Shaping a nanobody against an FMN reductase-like protein

The surface this nanobody covers is mostly helical, with a neighboring strand and loops, and it mixes acidic and basic side chains with a few hydrophobic ones. It belongs to an NADPH-dependent FMN reductase-like domain-containing protein from Alphaproteobacteria. All structures and binding outcomes here are computed, and none has been measured.

Target sequence: MLKLNVITVSTRPTRIGPVIANWFVEYASNEFKDIFDVKNIDLLDFNLPVFNEPKHPRFGEYVNEETKVWSKCVDSADAYVFVTPEYNYGPPPSFVNALTYLASEWHYKPASFVSYGGVSGGLRGVQMEKLLLTTFRVVPIFEAVPIPMVSEHINDGVFLPKEIHIQSAKNMIPELAKWANALKVMRIKE

Starting nanobody: QVQLVESGGGLVQAGGSLRLSCAASGRTDKIFAMGWFRQAQGKEREFVATIYLNVDYTYYTNSVKGRFTISRDDATNTVYLQMNSLKPEDTAIYYCAAPAKGSTGSSRSEERYGYWGQGTQVTVSS

Predicted structure:
Amino acid sequence: MLKLNVITVSTRPTRIGPVIANWFVEYASNEFKDIFDVKNIDLLDFNLPVFNEPKHPRFGEYVNEETKVWSKCVDSADAYVFVTPEYNYGPPPSFVNALTYLASEWHYKPASFVSYGGVSGGLRGVQMEKLLLTTFRVVPIFEAVPIPMVSEHINDGVFLPKEIHIQSAKNMIPELAKWANALKVMRIKE
Amino acid sequence: QVQLVESGGGLVQAGGSLRLSCAASGRTDKIFAMGWFRQAQGKEREFVATIYLNVDYTYYTNSVKGRFTISRDDATNTVYLQMNSLKPEDTAIYYCAAPAKGSTGSSRSEERYGYWGQGTQVTVSS
Repeated sequence: MLKLNVITVSTRPTRIGPVIANWFVEYASNEFKDIFDVKNIDLLDFNLPVFNEPKHPRFGEYVNEETKVWSKCVDSADAYVFVTPEYNYGPPPSFVNALTYLASEWHYKPASFVSYGGVSGGLRGVQMEKLLLTTFRVVPIFEAVPIPMVSEHINDGVFLPKEIHIQSAKNMIPELAKWANALKVMRIKE
Repeated sequence: QVQLVESGGGLVQAGGSLRLSCAASGRTDKIFAMGWFRQAQGKEREFVATIYLNVDYTYYTNSVKGRFTISRDDATNTVYLQMNSLKPEDTAIYYCAAPAKGSTGSSRSEERYGYWGQGTQVTVSS
């Protein structure tokens, strides 16, 4: 069974990322339980300061416990779904920071996005996130779940999906698994 | 609204063992890690061990490595501290703790933790 980390990347106090992630994790866990063991990962829980490791991550020689916990979390996954807003048309700073901390843990794993925002649905930020991910040998796939006008779909702290959101997730998750199986063969186990 | 309750403390001779338990209740869906701290009489409370619940990762203060093991039971929301080869200097009140969402600081630091149990006494006689 493949391991899927659904990662909420926003960390600001009034964020809505966890609300969106809760829906996607529940949907994926209920509808695709035979394909993925789905983990709900909140980047805020890892309390990563601005990158502060003394050695380049390529060496895998981390000194901080926070880094080691994050390393274990990322390394254990076969695939990622980033639950992400866009800030100033780009990624949240926390996303960039979390990527920067590690190296080989990311390699040869596919990723997709559940993005959200106003008119853009967070898609401008996603394009920059895809660019960054390729430098870590992550494969961003075509299928994704954009959520434009996200505030219209939140009632009392619960995300209420429309058919378009559900269909996008239904299309994405099987493709993510297909890529995860293919890329798993490419990983060098040390 | 997380409640933590320790149990399993007591008196033991040097070289002996005890197992501490920490049961979590309330909003346990918000707990992503649990840890143990201890406070000897007249000393500051110090970090002992932490386990991350959604990442199978544990770590310990140096003085207990190889002697203490932190573990969990997912079915009961309970974390255990197995203390072997106990020494008189392990005598302390042991506290279970969990980080608050959004807290900052090192996982070895008290300020990271927003939820605390009442403590359980461990006394190791020579």

Numbering runs sequentially along each chain and follows no antibody scheme. At the start, the binder's CDR2 lies against the target helix carrying Glu65, Lys68, Val69, Lys72 and Cys73. CDR1 touches target Asp45, while CDR3 reaches from Asp42 to Asn47 and across to Glu65. Every swap is in the binder, and each variant is built on and compared with the reference, the best design so far.

Q: Gly105 in CDR3 hydrogen-bonds through its backbone to target Asn47. How does p.Gly105Ser compare with the reference?

A: Its predicted affinity falls far short. Serine keeps the bond, but binder Arg112 no longer rests against Asn47. The loop may need glycine's small size or backbone freedom here.

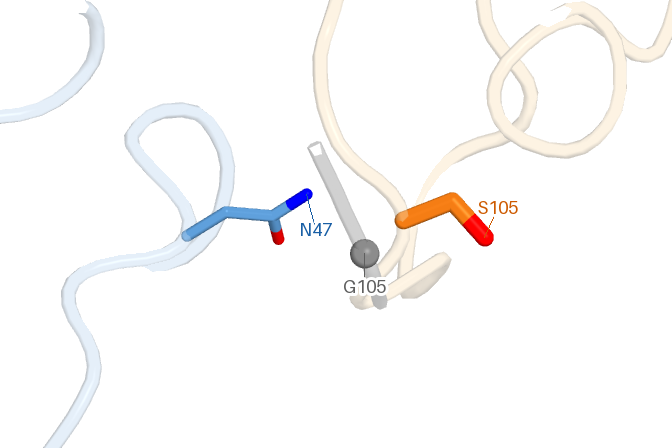
The p.Gly105Ser swap beside target Asn47, with old side chains gray, new ones orange and target residues blue throughout the close-ups. Only one of the repeated predictions is pictured each time, with dashes for its possible hydrogen bonds; the description keeps to bonds found in a majority of the models.

Q: Tyr52 in CDR2 sits against target Val69. What is the call on p.Tyr52Met: keep, cut or indifferent?

A: Cut; predicted binding worsens sharply, and no reliable pose emerges. Flexible methionine is probably a poor substitute for a flat, rigid ring against the valine.

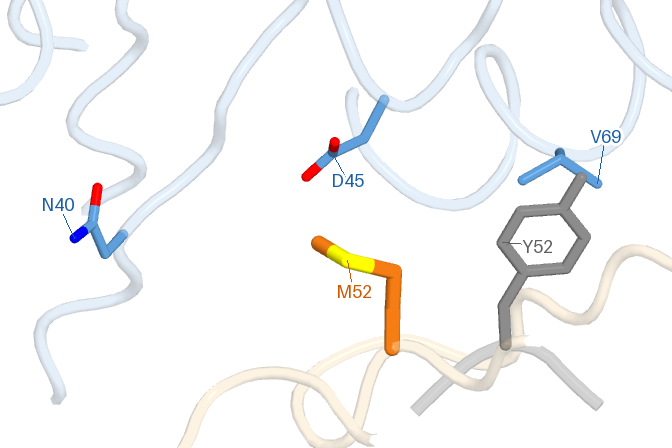
The p.Tyr52Met swap with target Asn40, Asp45 and Val69.

Q: Tyr57 in CDR2 hydrogen-bonds to target Glu65 and lies along Lys68, Val69 and Lys72. Is p.Tyr57Phe worse at binding than the reference?

A: Yes, it is predicted to be far worse, and its placement is uncertain. Phenylalanine lacks only the hydroxyl, which suggests that the bond to Glu65 helps anchor this loop.

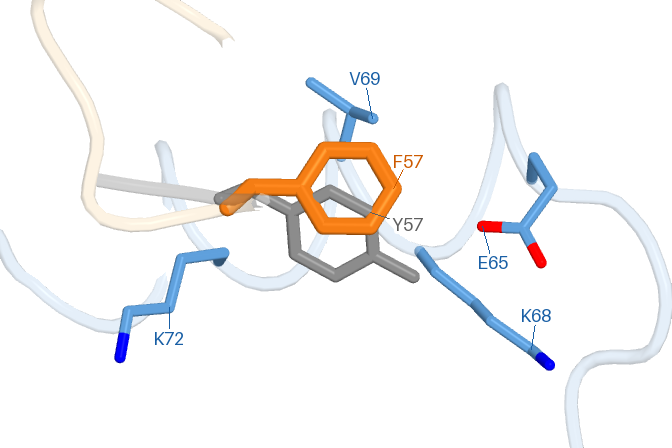
The p.Tyr57Phe variant laid onto the earlier pose, with target Glu65, Lys68, Val69 and Lys72.

Q: What is the likely effect of combining p.Asn54Ile, p.Ala100Leu and p.Lys101Ser? Asn54 in CDR2 grazes target Asn40, Ile41 and Asp45. In CDR3, Ala100 has no steady contact, while Lys101 forms salt bridges with target Asp42 and Asp45, touches Leu44 and sits near the like-charged Arg15.

A: Likely no real change in predicted binding, so the reference stays. Ile54 settles against target Ile41, Leu100 has no steady partner, and Ser101 only skims Leu44 and Asp45. Binder Val55 loses target Phe46. The new packing and relief from Arg15 may offset the lost salt bridges.

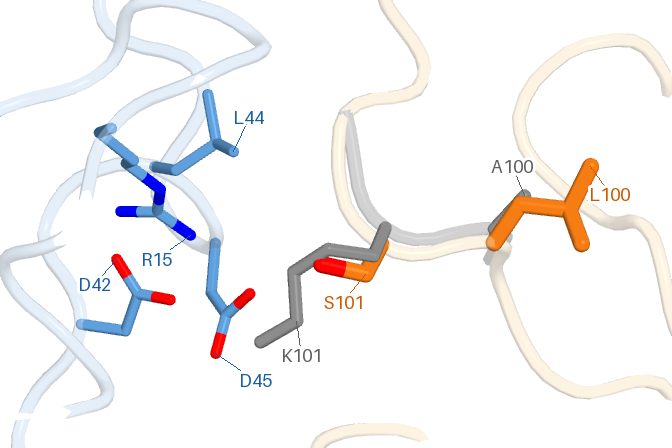
The p.Lys101Ser and p.Ala100Leu swaps with target Arg15, Asp42, Leu44 and Asp45.

Q: Do p.Phe32Leu, p.Asn54Glu and p.Ser106Lys together impair binding? Phe32 in CDR1 rests on target Asp45, Asn54 lies at the edge of that same patch, and Ser106 in CDR3 brushes target Glu66.

A: Yes, modelled binding is badly impaired, with no dependable pose. Losing the ring or bringing a negative charge near Asp45 could contribute, but no swap can be singled out.

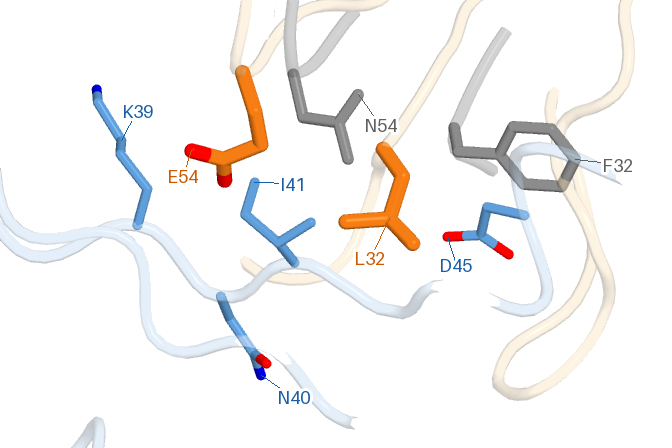
The p.Asn54Glu and p.Phe32Leu swaps with target Lys39, Asn40, Ile41 and Asp45.

Q: How does p.Ser106Ala alone compare with the reference, given that the serine only brushes target Glu66?

A: It falls far short in predicted affinity and finds no convincing pose. So light a contact does not explain the loss; the serine may help shape CDR3.

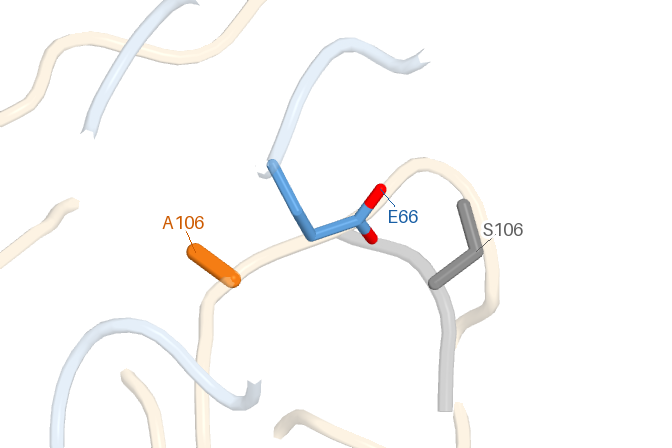
The p.Ser106Ala variant laid onto the earlier pose, with target Glu66.

Q: Keep, cut or indifferent for p.Tyr52Phe, at the ring that meets target Val69?

A: Cut; predicted binding worsens, though less than with methionine. Phenylalanine still covers Val69, so the ring seems to do part of the job. The contacts do not show what the hydroxyl adds.

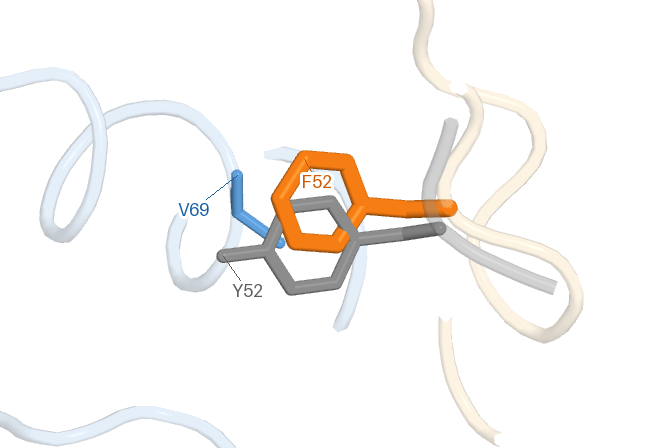
The p.Tyr52Phe swap with target Val69.

Q: Gly102 in CDR3 makes glancing contact with target Leu44. Is p.Gly102Met a worse binder than the reference?

A: Yes, it is predicted to be worse, even though methionine nestles against target Pro13 and Leu44. The added hydrophobic contact may not repay the loss of glycine's flexibility.

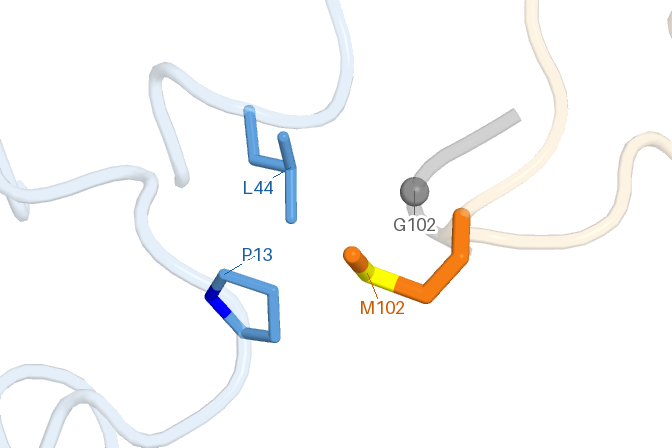
The p.Gly102Met swap with target Pro13 and Leu44.

Q: Ser103 in CDR3 just reaches target Asn47. What is the likely effect of p.Ser103Thr?

A: Likely a loss in binding, by the prediction. Threonine touches Asn47 just as lightly, so the contacts offer no explanation.

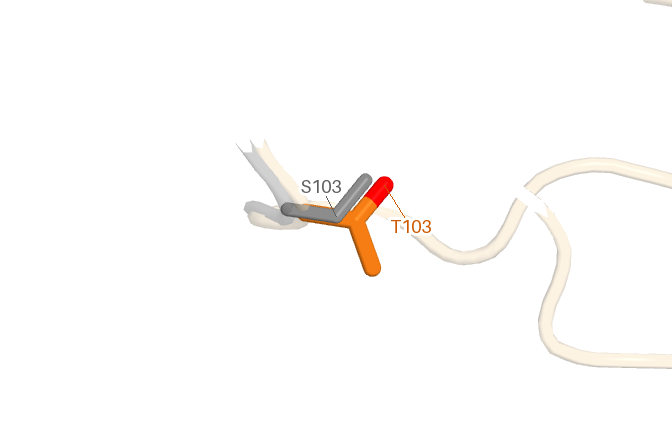
The p.Ser103Thr swap, with no target residue close enough to draw.

Q: Do p.Gly105Ser, p.Ser106Thr and p.Arg112Phe together impair binding? Gly105 bonds to target Asn47 and Ser106 brushes Glu66. Arg112, also in CDR3, bonds to the backbone of target Asp45 and leans on Asn47.

A: Yes, computed binding is severely impaired. Thr106 presses on Glu66 and binder Ser103 gains a backbone bond to Asn47, but Ser105 and Phe112 lose their predecessors' hydrogen bonds, and binder Val55 loses target Phe46. Since p.Gly105Ser is very costly alone, the share of the other swaps is unclear.

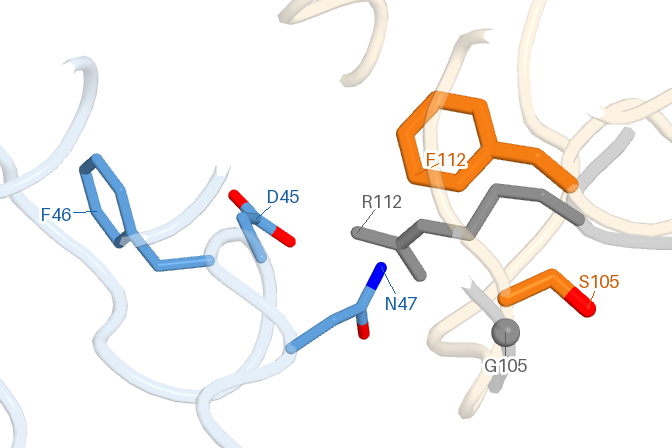
The p.Arg112Phe and p.Gly105Ser swaps with target Asp45, Phe46 and Asn47.

Q: How does a variant with p.Asn54Arg, p.Tyr59Asn and p.Gly105Leu compare with the reference? Asn54 skirts target Asn40, Ile41 and Asp45, Tyr59 in CDR2 lies against Glu65, and Gly105 bonds to Asn47.

A: It is predicted to fall far short, and no pose can be trusted. This fits a need for glycine at 105, although either CDR2 swap could also hurt.

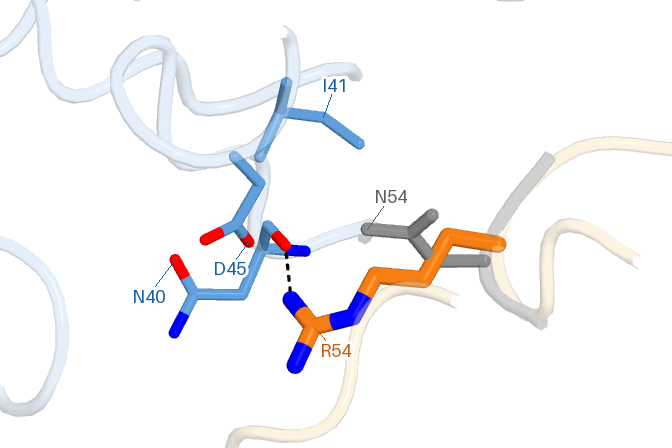
The p.Asn54Arg swap with target Asn40, Ile41 and Asp45.

Q: Keep, cut or indifferent for p.Tyr57Ser, at the tyrosine spanning target Glu65, Lys68, Val69 and Lys72?

A: Cut; predicted binding drops steeply, and the pose is unresolved. Serine has a hydroxyl but is probably too short to reach Glu65 or cover the helix. Taken with the phenylalanine result, this suggests that both ring and hydroxyl are needed.

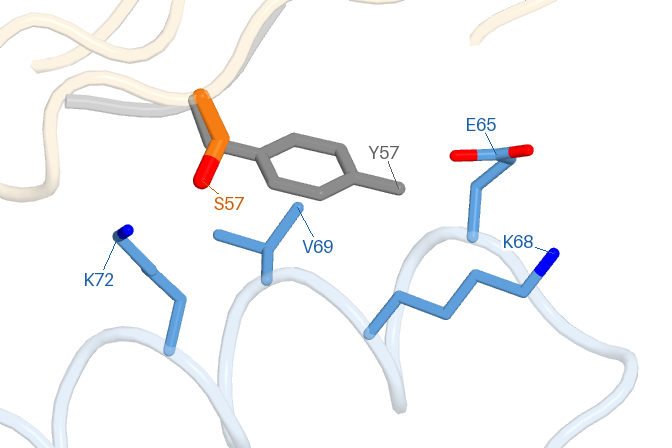
The p.Tyr57Ser variant laid onto the earlier pose, with target Glu65, Lys68, Val69 and Lys72.

Q: Asp56 in CDR2 lightly touches target Lys72. Is p.Asp56Trp worse at binding than the reference?

A: Yes, far worse in the model, with no credible pose. That faint contact explains little. Aspartate may support the loop's turn or complement the nearby positive charge, and bulky tryptophan may do neither.

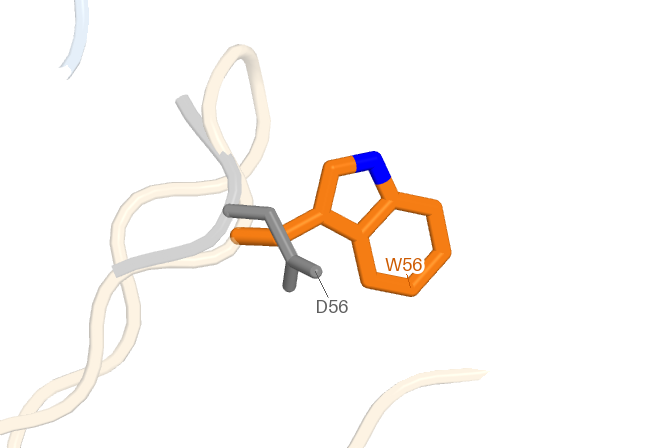
The p.Asp56Trp variant laid onto the earlier pose, with no target residue close enough to draw.

Q: What is the likely effect of p.Pro99Ile, p.Ala100Leu and p.Thr104Ser, all in CDR3? Pro99 and Ala100 have no steady target contact, and Thr104 grazes target Asn47.

A: Likely a gain in predicted binding, and this variant becomes the reference. The swapped residues touch the target no more than before, but the pose shifts. Binder Phe32 gains target Phe46, and binder Tyr52 and Ser107 bond to Glu65. Tyr57 gives up its bond to Glu65, Lys101 its salt bridge to Asp42, and Gly105 its bond to Asn47. A reshaped CDR3 may be responsible, but no single swap can take the credit.

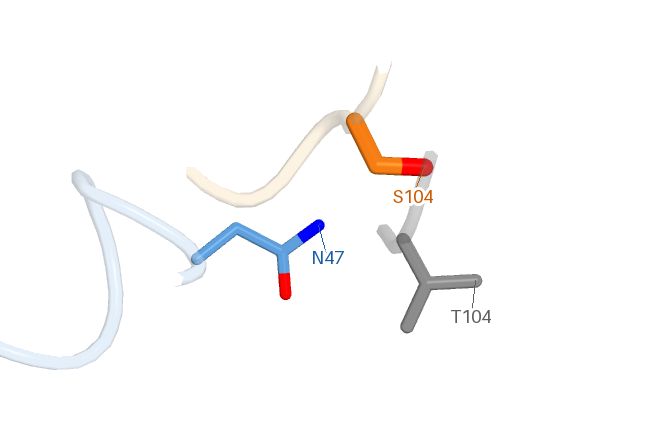
The p.Thr104Ser swap with target Asn47.

Q: Ser107 in CDR3 now hydrogen-bonds to target Glu65 through both backbone and side chain. Does p.Ser107Thr impair binding?

A: No, it improves predicted binding and is carried forward. Threonine has no steady target contact, and the pose moves again. Binder Tyr57 regains Glu65 as Tyr52 releases it, the backbones of Gly102 and Ser103 bond to target Asp45, and Lys101 eases away from that residue. The benefit probably comes from how the loop settles.

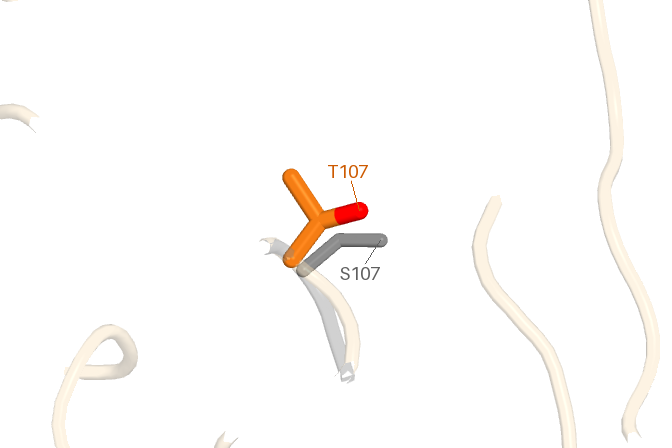
The p.Ser107Thr swap with the old binder laid onto the new pose and no target residue close enough to draw.

Q: Lys101 now only skims target Asn40 and Asp45. How does p.Lys101Ser compare with the reference?

A: It far outperforms the reference in predicted affinity and takes its place. Serine hydrogen-bonds to Asp45, adding to the backbone bonds beside it. The same swap appeared in an earlier variant that came out level, but there it had companions, cost salt bridges and made no such bond. Its value seems to depend on the pose.

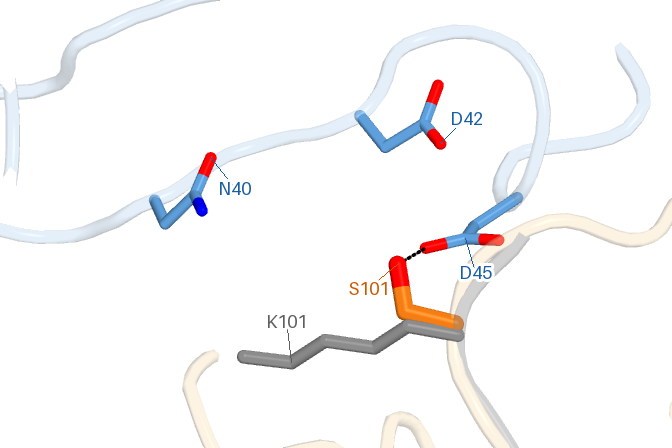
The p.Lys101Ser swap with target Asn40, Asp42 and Asp45.

Q: Keep, cut or indifferent for p.Lys30Arg, p.Ser101Thr and p.Ser103Arg together? Lys30 in CDR1 brushes target Asn22 and Asn40, while Ser101 and the backbone of Ser103 bond to Asp45.

A: Cut; predicted binding worsens. Arg30 just reaches Asn22, Arg103 keeps the backbone bond, and binder Arg112 gains a salt bridge to Asp45. Thr101, however, loses the hydrogen bond, a plausible cause that this variant cannot isolate.

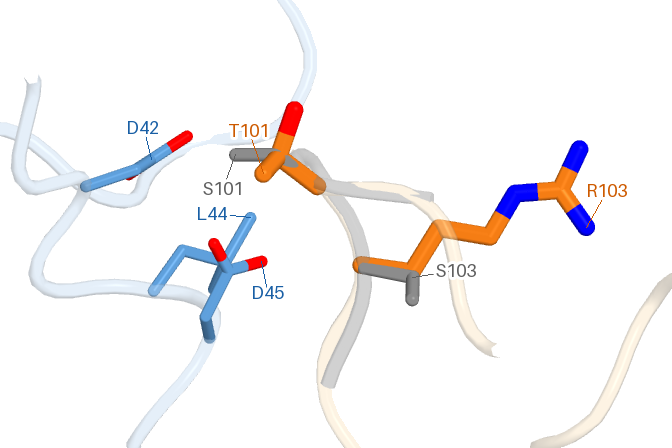
The p.Ser103Arg and p.Ser101Thr swaps with target Asp42, Leu44 and Asp45.

Q: Is p.Lys30Ser, which replaces the lysine brushing target Asn22 and Asn40, worse at binding than the reference?

A: No, they are predicted to be comparable, and the reference stays. Serine makes no steady contact, so these peripheral touches seem to count for little.

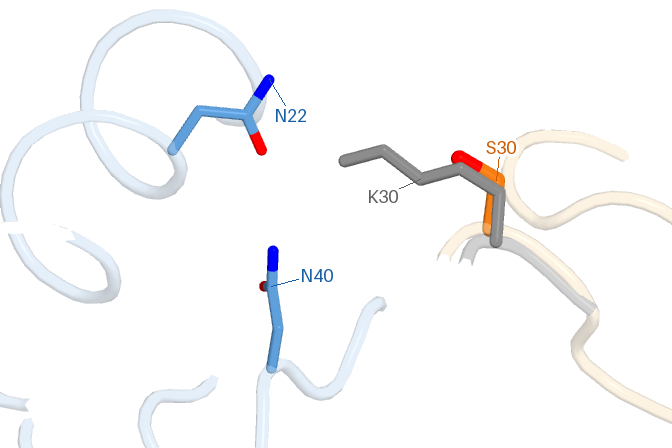
The p.Lys30Ser swap with target Asn22 and Asn40.

The best design overall carries p.Pro99Ile, p.Ala100Leu, p.Lys101Ser, p.Thr104Ser and p.Ser107Thr, all in CDR3. It is predicted to bind far better than the starting nanobody, and its interface is modelled with confidence.

Final nanobody: QVQLVESGGGLVQAGGSLRLSCAASGRTDKIFAMGWFRQAQGKEREFVATIYLNVDYTYYTNSVKGRFTISRDDATNTVYLQMNSLKPEDTAIYYCAAILSGSSGSTRSEERYGYWGQGTQVTVSS

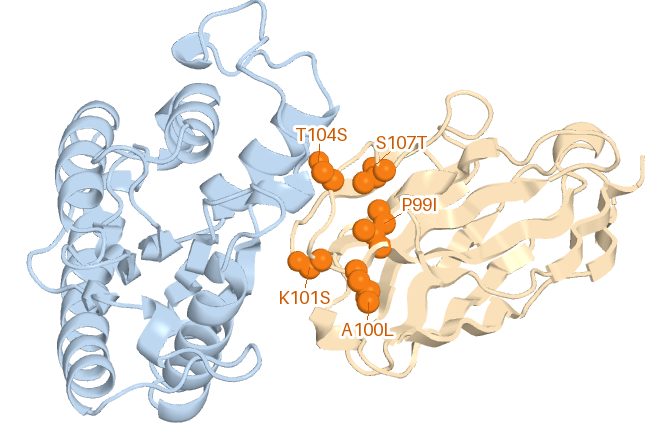
The whole final complex, with the target pale blue, the binder pale orange and side chains that differ from the start as orange spheres.

On the helix around target Val69, the predictions favor aromatic and hydrophobic cover from CDR2. That means tyrosine at binder positions 52 and 57, the latter bonding to Glu65, with Val55 against Phe46, Val69, Lys72 and Cys73. From CDR1, Phe32 covers target Asp45 and Phe46.

Around target Asp45 and Asn47, they favor small CDR3 residues that let the backbone come close. Binder Ser101 and the backbones of Gly102 and Ser103 bond to Asp45, while Ser104 and the backbone of Gly105 bond to Asn47. Arg112 holds the Asp45 backbone, and Arg108 pairs with target Glu66. Ile99, Leu100 and Thr107 belong to the favored loop, probably for its shape.

The predictions argue against replacing either of those tyrosines, enlarging Gly102, Ser103 or Gly105, putting tryptophan at 56, or removing the hydroxyl of Ser106. Most of those losses were seen in the starting pose, and they suggest that a residue can matter greatly even when it hardly meets the target.